Q: The target is a DUF6869 domain-containing protein from Verrucomicrobiae: MDLPQPTVEELAASWLSGEDYTMSDGVFDAPEMAWQAILKIMQHALTDKQLALLAAGPLETLLAHHGVEFIDRIEAEAKRSPSFAHLLGGVWRREMDPALWQRVQTARGGKSW

The starting minibinder is: MTALSRVLSRLFRRGRPITLEDVVDELEARNALDDVYVSDSRTSALVFTRDGAFARLPLERDADGTLRLPGGAEYDPETDRVEPP

In silico complex, binder last:
């Protein structure tokens, strides 16, 4: 009945089921919801495919379009969560400016994959 | 040796421009393709194979919309990665 907008939990579950890999519209229009969904998804044991898709898809898109807004939180989460730091290894620079990209690389701490 | 390694090695040895479709078609011919995800900017794709491997491919778009690996992209067999130019 009242479901025109998914909750963070619904968005994460839809993504995990493999029915909607992109989150692209959510990242552009509702980046806070996309951020929370990424964090919710990371609470699950992910396959290598899911990790690659999460990194190269919504996380990279979030950084590419909203990175300045989220970089402090990304750094904090990578410090708190070795799994999140590892996830950052799947993010390519794209068109991120040098300062933002340097912070991403420092936060991941390891090699890209 | 994975199906992905075989396909990428074969296509890079040919010395001709490589399209995303070339990679997909070669994997499909081997019944090895699992999935393809093209990035929102269309500057890369993830290609997944049924044996659990994947590669991320740098892409550029030509005038007719064809997605191809940029000239100078190189395959590194030691890491199984395709490096952008």
């Amino acid at each position: 009945m009242d479901l025109p907008q998914p909750t963070v939990e619904e968005l994460a579950a839809s993504w995990l089921s493999g029915e909607d890999y992109t989150m692209s519209d959510g990242v552009f229009d509702a980046p806070e919801m996309a951020w929370q969904a990424i964090l919710k998804i990371m609470q699950h044991a992910l396959t290598d495919k899911q990790l690659a898709l999460l990194a190269a898809g919504p996380l990279e898109t979030l950084l590419a379009h909203h990175g300045v807004e989220f970089i402090d939180r990304i750094e904090a989460e990578a410090k708190r969560s070795p799994s999140f730091a590892h996830l950052l290894g799947g993010v390519w620079r794209r068109e991120m400016d040098p300062a933002l990209w340097q912070r991403v690389q420092t936060a991941r701490g390891g090699k890209s994959w | 040796m994975t199906a992905l390694s075989r396909v990428l090695s074969r296509l890079f040895r040919r010395g001709r421009p490589i399209t995303l479709e070339d990679v997909v078609d070669e994997l499909e011919a081997r019944n090895a393709l699992d999935d393809v995800y093209v990035s929102d900017s269309r500057t890369s794709a993830l290609v997944f194979t049924r044996d659990g491997a994947f590669a991320r491919l740098p892409l550029e778009r030509d005038a007719d919309g064809t997605l191809r690996l940029p000239g100078g992209a190189e395959y590194d067999p030691e890491t199984d990665r395709v490096e952008p130019p």

A: Every structure and outcome here comes from a computational prediction, with no lab measurement behind it.

Q: Trial 1 makes Y37→R in the binder's strand 1, with S44→L and F48→Y in strand 2. Y37 rests on target L53, S44 on target W92, and F48 on target K49, A52 and L53. Is binding lost with these swaps?

A: Yes, predicted binding declines sharply. The variant cannot be placed reliably on the target, so no contacts explain the drop. The starting design remains the incumbent, the best so far.

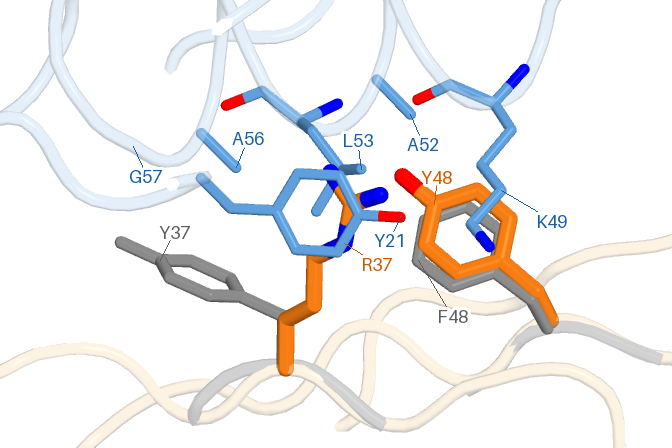
F48→Y and Y37→R overlaid on the earlier pose, with old side chains gray, new ones orange, and target residues, including K49, A52 and L53, blue. Throughout, dashed lines are the polar contacts of just the one model drawn; the text counts only contacts that most of the models share.

Q: Trial 2 makes D35→W and Y37→Q in strand 1, and F54→Y in strand 3. D35 forms a salt bridge with target K49, Y37 meets target L53, and F54 lies against target A52 and W113. How would this change the interaction?

A: It likely wouldn't change it, and the incumbent stays. W35 and Q37 both contact target Y21 and L53, while Y54 keeps only A52, which binder F48 loses. The new packing may offset the missing salt bridge.

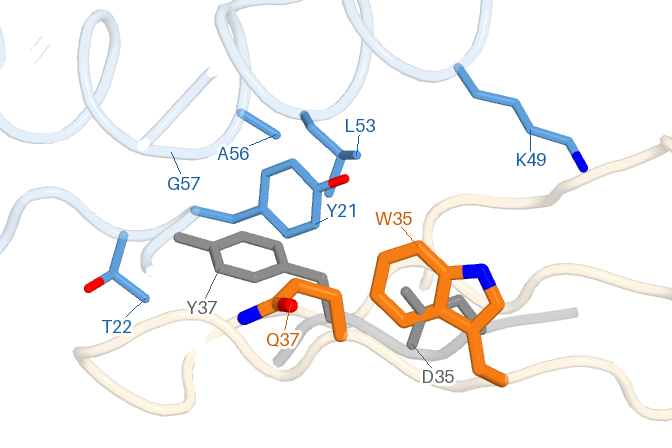
Y37→Q and D35→W beside target Y21, K49 and L53.

Q: Trial 3 makes D40→G in a loop, F48→M, and L57→F in strand 3. D40 grazes target S24, L57 grazes target W92, and F48 covers target K49, A52 and L53. Say what this does to the interaction.

A: It loosens the predicted interaction greatly. G40 has no stable contact, M48 misses target A52 and F57 stays peripheral, although binder F54 gains target D48. A floppier loop and the loss of the flat ring at 48 could both contribute.

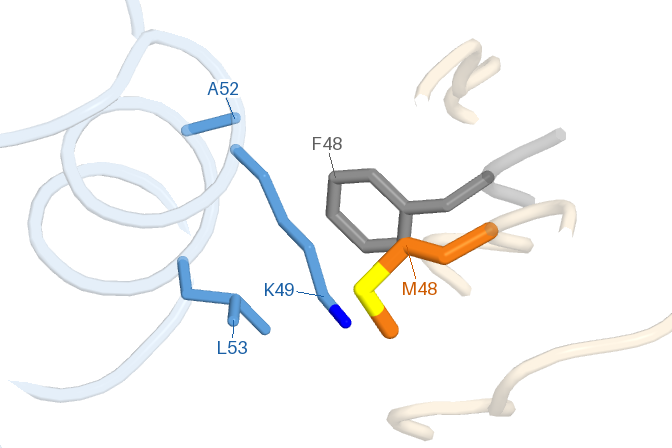
F48→M beside target K49, A52 and L53.

Q: Trial 4 makes D34→M and Y37→A in strand 1, and R56→F in strand 3. D34 pairs with target K49 and Y37 touches target L53. R56 lies on target A56 and W92 and pairs with E60. Does this make the binder stick better?

A: No, predicted binding is far worse. The binder sits differently, and none of the new residues holds a contact. Removing salt bridges to both K49 and E60 plausibly unseats it.

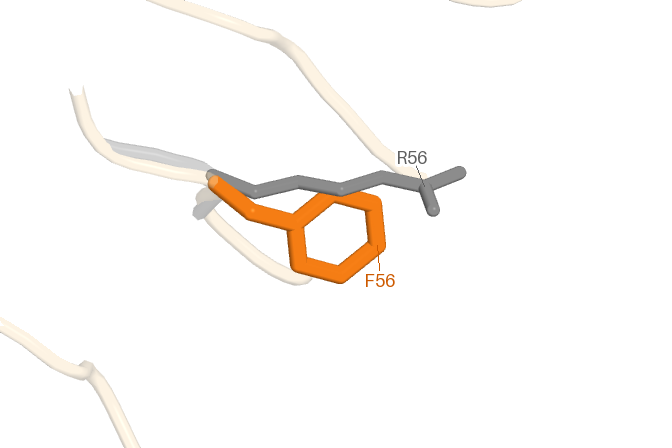
R56→F in an overlay of the two binders, with no target residue near enough to draw.

Q: Trial 5 makes S41→D in a loop, with D80→Q and R81→K in strand 7. S41 brushes target R94, and D80 has no stable contact. R81 hydrogen-bonds to the backbone of target S112 and leans on W113. Is binding lost?

A: No, a large gain is predicted, and this becomes the incumbent. D41 forms a salt bridge with target R94, Q80 stays off the interface, and K81 keeps only the S112 bond. Binder D40 gains packing on target F28 and a hydrogen bond to H65, while binder D35 bonds to target Y21. A negative charge beside R94 probably anchors the loop, though no swap is tested alone.

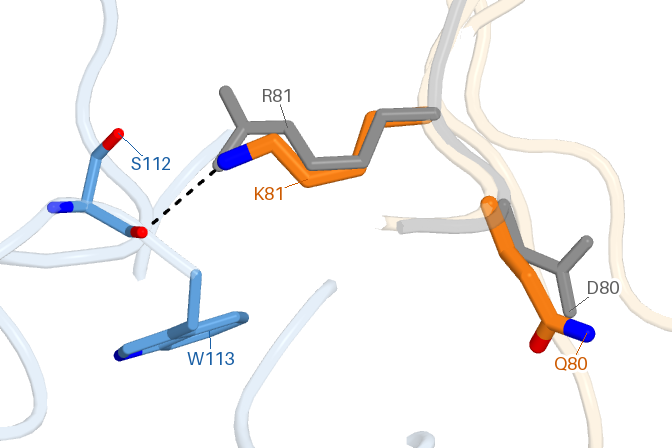
R81→K and D80→Q with target S112 and W113.

Q: Trial 6 makes D40→Q, F48→I and R56→H. D40 now touches target F28, bonds to T61 and H65, and pairs with R94. F48 covers target K49, A52 and L53, while R56 holds target A56, W92, E60 and the G90 backbone. How would the interaction change?

A: It would weaken greatly in the prediction. The binder shifts, leaving all three positions without stable contacts. Glutamine and a mostly neutral histidine are probably poor substitutes for charged partners of target R94 and E60.

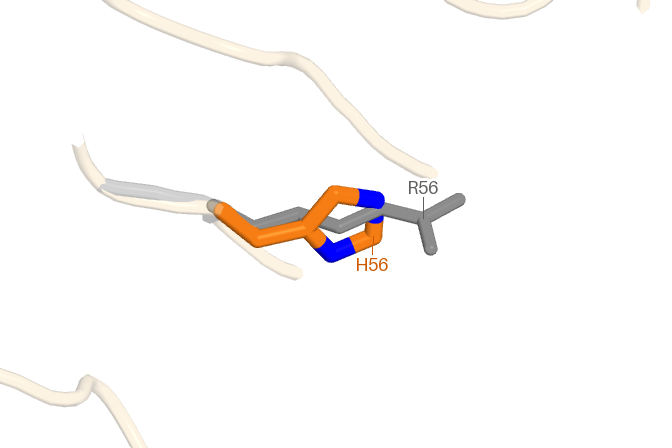
R56→H in an overlay of the two binders, with no target residue in drawing range.

Q: Trial 7 makes Y37→W, A55→V in strand 3, and G71→P in a loop. Y37 lies against target T22, L53, A56 and G57, while the others have no lasting contact. What does this do to the interaction?

A: It tightens the predicted interaction, and all three swaps enter the incumbent. W37 covers target Y21, L53, A56 and G57 and hydrogen-bonds to T22. The binder gives up the bonds from D35 to target Y21 and from D40 to target H65, plus L46's contact with target A56. The broad indole may suit the surface left open by small alanine and glycine, but V55 and P71 could also help by stiffening the binder.

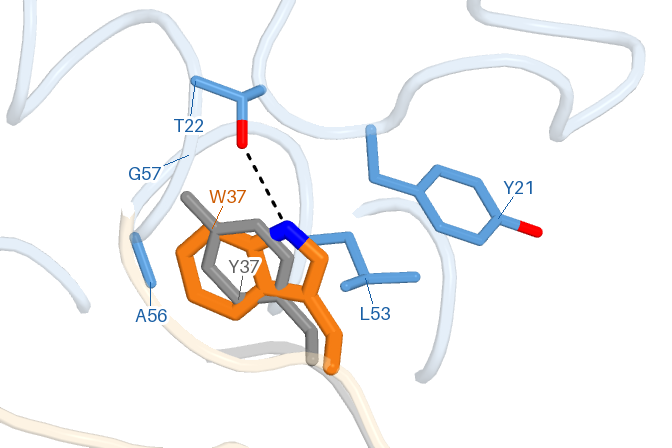
Y37→W among target Y21, T22, L53, A56 and G57.

Q: Trial 8 makes W37→Y, F48→Y and F54→P. W37 fills that patch around target Y21 and L53, F48 covers target K49, A52 and L53, and F54 meets target A52 and W113. Does the binder stick better?

A: No, predicted binding is much worse, and no dependable pose emerges. Proline lacks the backbone hydrogen used in strand pairing, so it may disrupt the sheet, though either tyrosine could contribute.

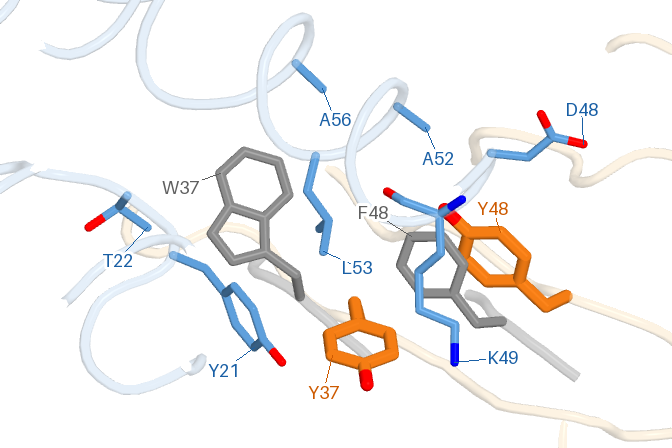
W37→Y and F48→Y near target Y21, K49, A52 and L53.

Q: Trial 9 changes the same residues, with the same starting contacts, through W37→F, F48→L and F54→Y. Is binding lost?

A: Yes, modelled binding falls steeply. F37 covers the same patch without the hydrogen bond to target T22. L48 misses target A52, and Y54 trades target W113 for D48 and K49. Binder D35 loses its salt bridge to K49, although binder D40 regains target H65. Several modest losses may add up.

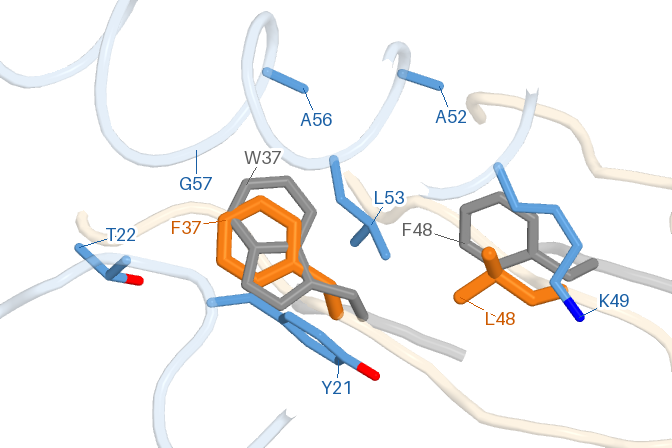
W37→F and F48→L near target T22, K49, A52 and L53.

Q: Trial 10 makes F54→Y, L57→Q and, in strand 7, V82→K. F54 touches target A52 and W113, while L57 and V82 only skim target W92. How would this change the interaction?

A: It is expected to weaken it. Y54 keeps only A52, Q57 and K82 still skim W92, and binder K81 loses its bond to target S112. The grip on the target's tail may slacken, but Y54 appears in trial 2 without net cost, so it cannot simply take the blame.

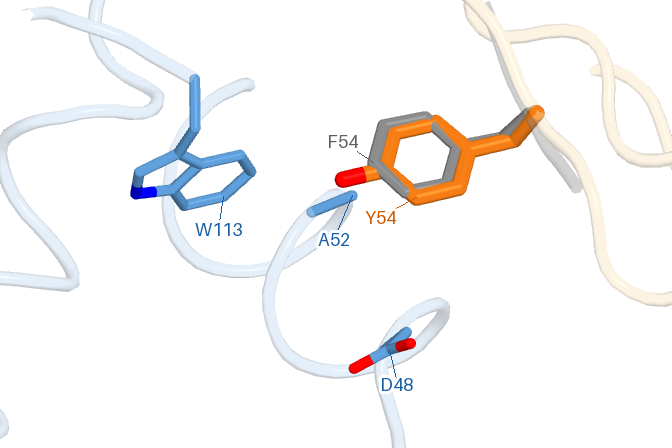
F54→Y beside target D48, A52 and W113.

Q: Trial 11 makes L46→Q in strand 2, R56→H and L57→Y. L46 sits on target A52 and L53, R56 holds target A56, E60, G90 and W92, and L57 brushes W92. Say what happens to the interaction.

A: It loosens greatly in the model. The binder adopts another position, with none of these residues engaged. A polar group against the nonpolar helix face and loss of the E60 salt bridge are both plausible causes.

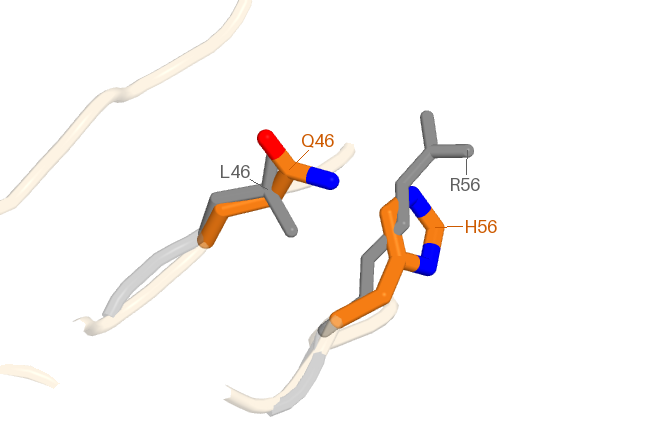
R56→H and L46→Q in an overlay of the two binders, with no target residue close enough to show.

Q: Trial 12 makes W37→E, D41→P and L46→M. W37 spans target Y21, T22, L53, A56 and G57, D41 pairs with target R94, and L46 meets target A52 and L53. Does this improve binding?

A: No, predicted binding is far worse. E37 keeps only L53 and sits near target D20, which probably repels it. P41 makes no stable contact, and binder D40 loses target F28 and R94, suggesting the loop lets go. Binder F48 also loses target A52. M46 retains its partners, and binder K81 gains contacts with target S112 and W113, apparently too little to compensate.

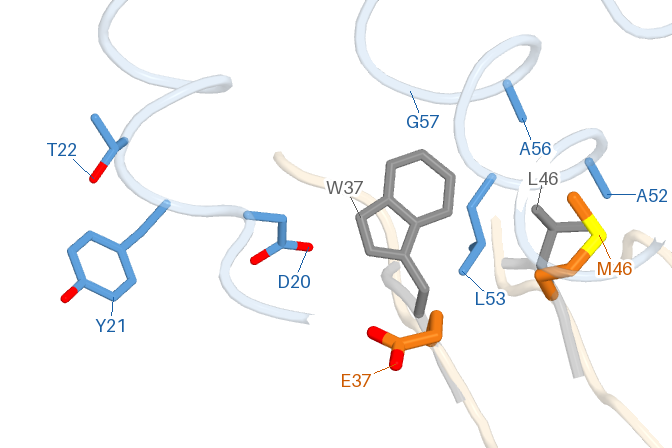
W37→E and L46→M near target D20, A52 and L53.

Q: Trial 13 makes D35→E, F48→Y and K81→E. D35 pairs with target K49, F48 covers target K49, A52 and L53, and K81 bonds to target S112. Is binding lost here?

A: Yes, computed binding drops sharply. E35 keeps the salt bridge, Y48 bonds to the K49 backbone but misses A52, and E81 only grazes target S112 and W113. Binder W37 loses target Y21, and binder D40 loses target F28 and R94, so the disturbance seems to spread across the interface.

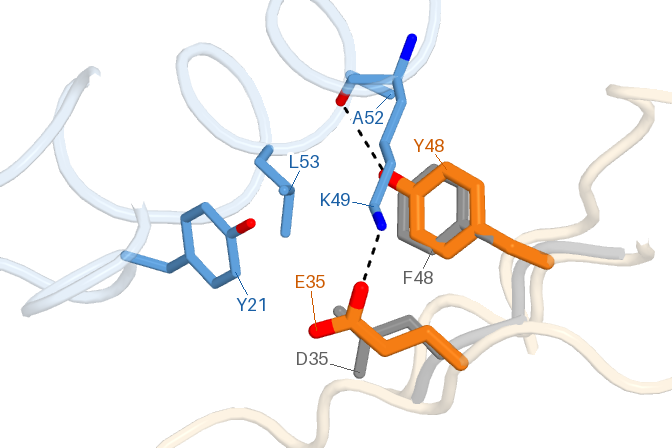
F48→Y and D35→E beside target Y21, K49, A52 and L53.

Q: Trial 14 makes W37→Y, F48→Y and K81→E. W37 and F48 share target L53, with W37 bonded to target T22 and K81 to target S112. How would the interaction respond?

A: It would be expected to weaken greatly, and there is no trustworthy pose to inspect. Y37 is tolerated in earlier incumbents, which casts more suspicion on Y48 and E81.

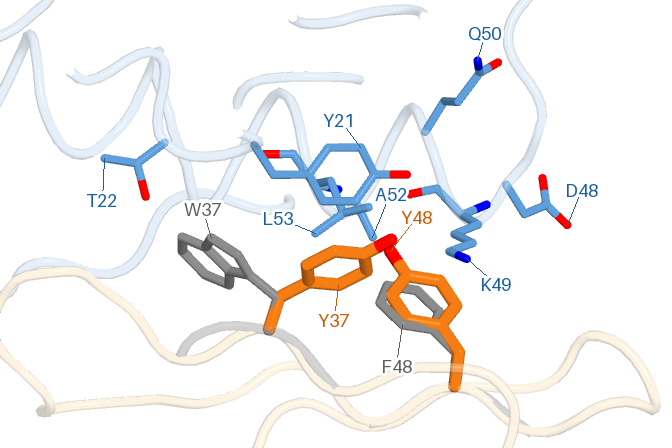
W37→Y and F48→Y overlaid on the earlier pose, near target Y21, T22, K49 and L53.

Q: Trial 15 makes W37→F, D40→K and R56→L. W37 occupies the patch by target T22, D40 holds target F28, T61 and R94, and R56 holds target A56, E60, G90 and W92. What does this do to the interaction?

A: It loosens the predicted interaction severely, leaving the binder's placement uncertain. Lysine would bring a positive charge toward target R94, and leucine cannot pair with E60, so mismatched charge is a likely reason.

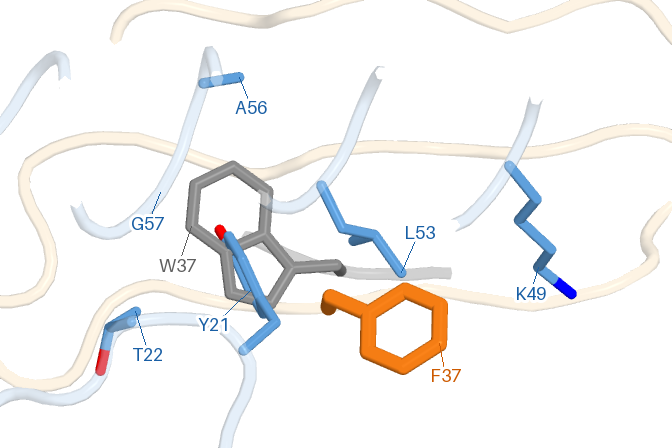
W37→F near target Y21, T22 and L53.

Q: Trial 16 makes F48→W, R56→F and L57→I. F48 covers target K49, A52 and L53, R56 links target E60, G90, A56 and W92, and L57 skims W92. Does the binder hold on better?

A: No, modelled binding is much worse, with no reliable arrangement of the pair. Tryptophan may crowd the target helix, while phenylalanine offers neither arginine's charge nor its hydrogen bonds.

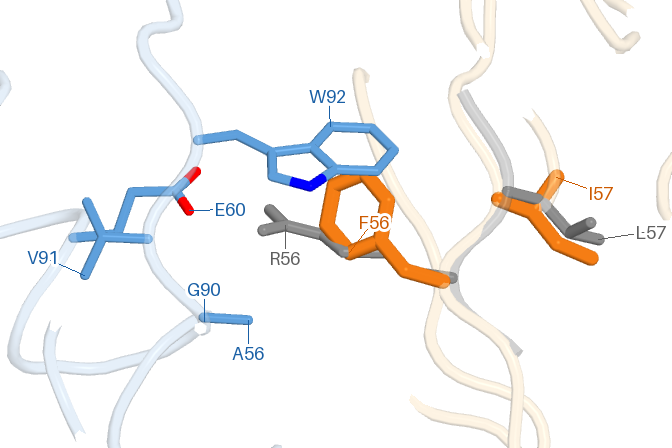
R56→F and L57→I overlaid on the earlier pose, near target E60, G90 and W92.

Q: Trial 17 makes L46→M, R56→L and L57→K. L46 rests on target A52 and L53, R56 pairs with target E60 beside W92, and L57 brushes W92. Is binding lost?

A: Yes, predicted binding declines steeply, and the pose is unresolved. M46 keeps its contacts in trial 12, so the missing arginine or the new charge at 57 seems the likelier cause.

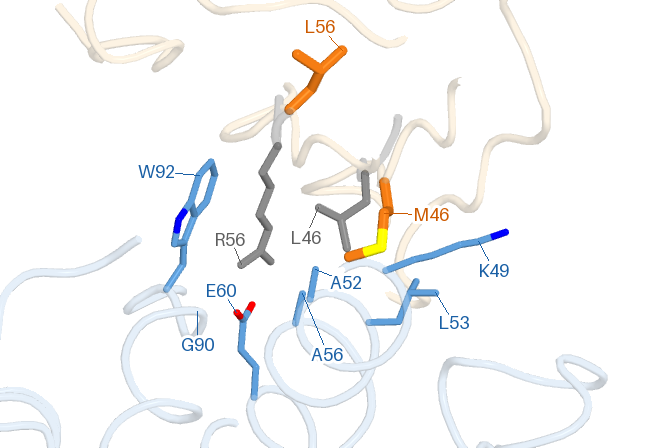
R56→L and L46→M overlaid on the earlier pose, near target A52, L53, E60 and W92.

Q: Trial 18 makes F48→V, F54→Y and R56→V. F48 covers target K49, A52 and L53, F54 meets target A52 and W113, and R56 holds target A56, E60, G90 and W92. How would this change the interaction?

A: It would weaken it greatly, according to the prediction. The binder relocates, and none of the new residues keeps a contact. Valine suits strands but is probably too short to reach these partners.

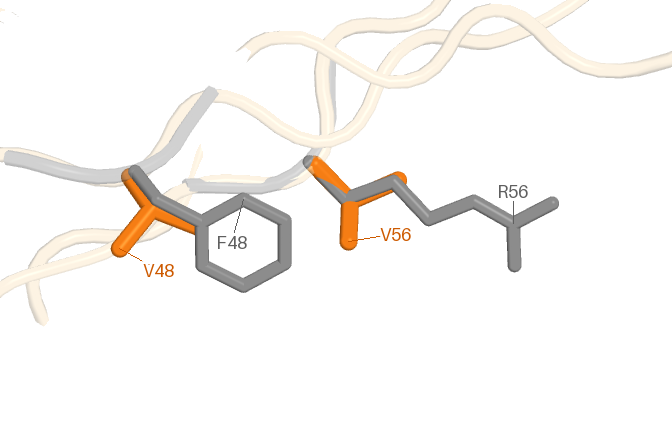
R56→V and F48→V in an overlay of the two binders, with no target residue near enough to include.

Q: Trial 19 makes W37→L, F54→M and, in a loop, P84→I. W37 spans target Y21, T22, L53, A56 and G57, F54 meets target A52 and W113, and P84 rests on target W92. Say what this does to the interaction.

A: It loosens the modelled interaction greatly. L37 keeps only L53, M54 only W113, and I84 nothing stable. Binder D40 loses target F28 and R94, binder F48 loses target L53, and binder R56 nears the like-charged target R94, although binder K81 gains a bond to target S112. Without the rings, the binder may seat less well.

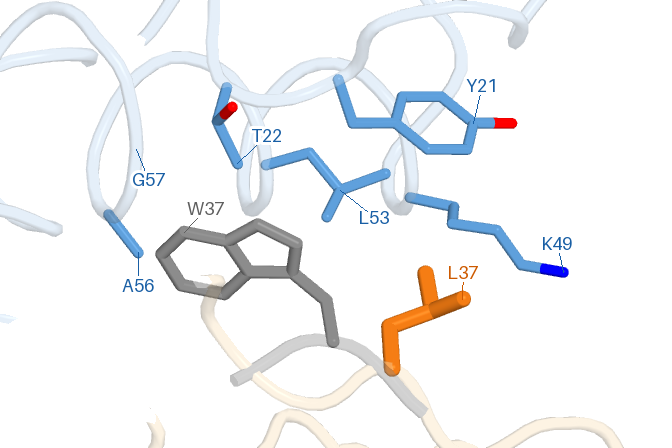
W37→L beside target Y21, T22, L53 and A56.

Q: Which design comes out best overall?

A: The incumbent from trial 7, carrying Y37→W, S41→D, A55→V, G71→P, D80→Q and R81→K. It is predicted to bind far better than the start, with a confidently modelled interface. Its sequence is: MTALSRVLSRLFRRGRPITLEDVVDELEARNALDDVWVSDDRTSALVFTRDGAFVRLPLERDADGTLRLPPGAEYDPETQKVEPP

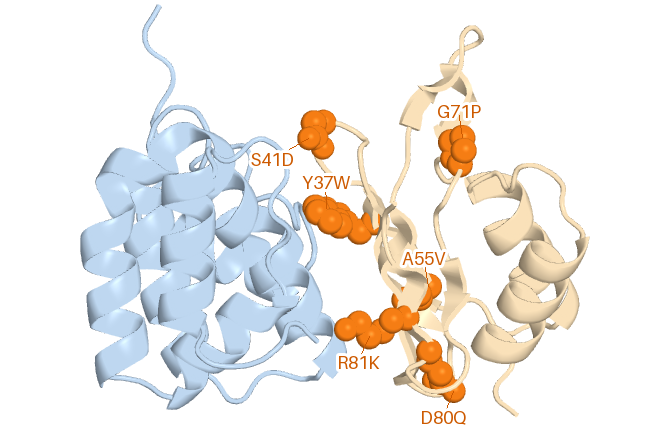
The whole final complex, with the target pale blue, the binder pale orange, and side chains that differ from the start as orange spheres.

Q: What does this target want from a binder?

A: The predictions favor a nonpolar sheet face against the target helix bearing A52, L53, A56 and G57. That means tryptophan at binder position 37, which also reaches target Y21 and T22, leucine at 46, and phenylalanine at 48 and 54.

Around that core, they favor complementary charges: binder D34 and D35 for target K49, binder D40 and D41 for target R94, and binder R56 for target E60. Binder S44, R56, P58 and P84 surround target W92, and binder K81 bonds to the backbone of target S112.

They disfavor replacing F48 or R56, since every variant doing so fares far worse, though always alongside other swaps. With the same caution, they argue against a charged or small side chain at 37, removing the acids at 40 and 41, and putting proline at 54.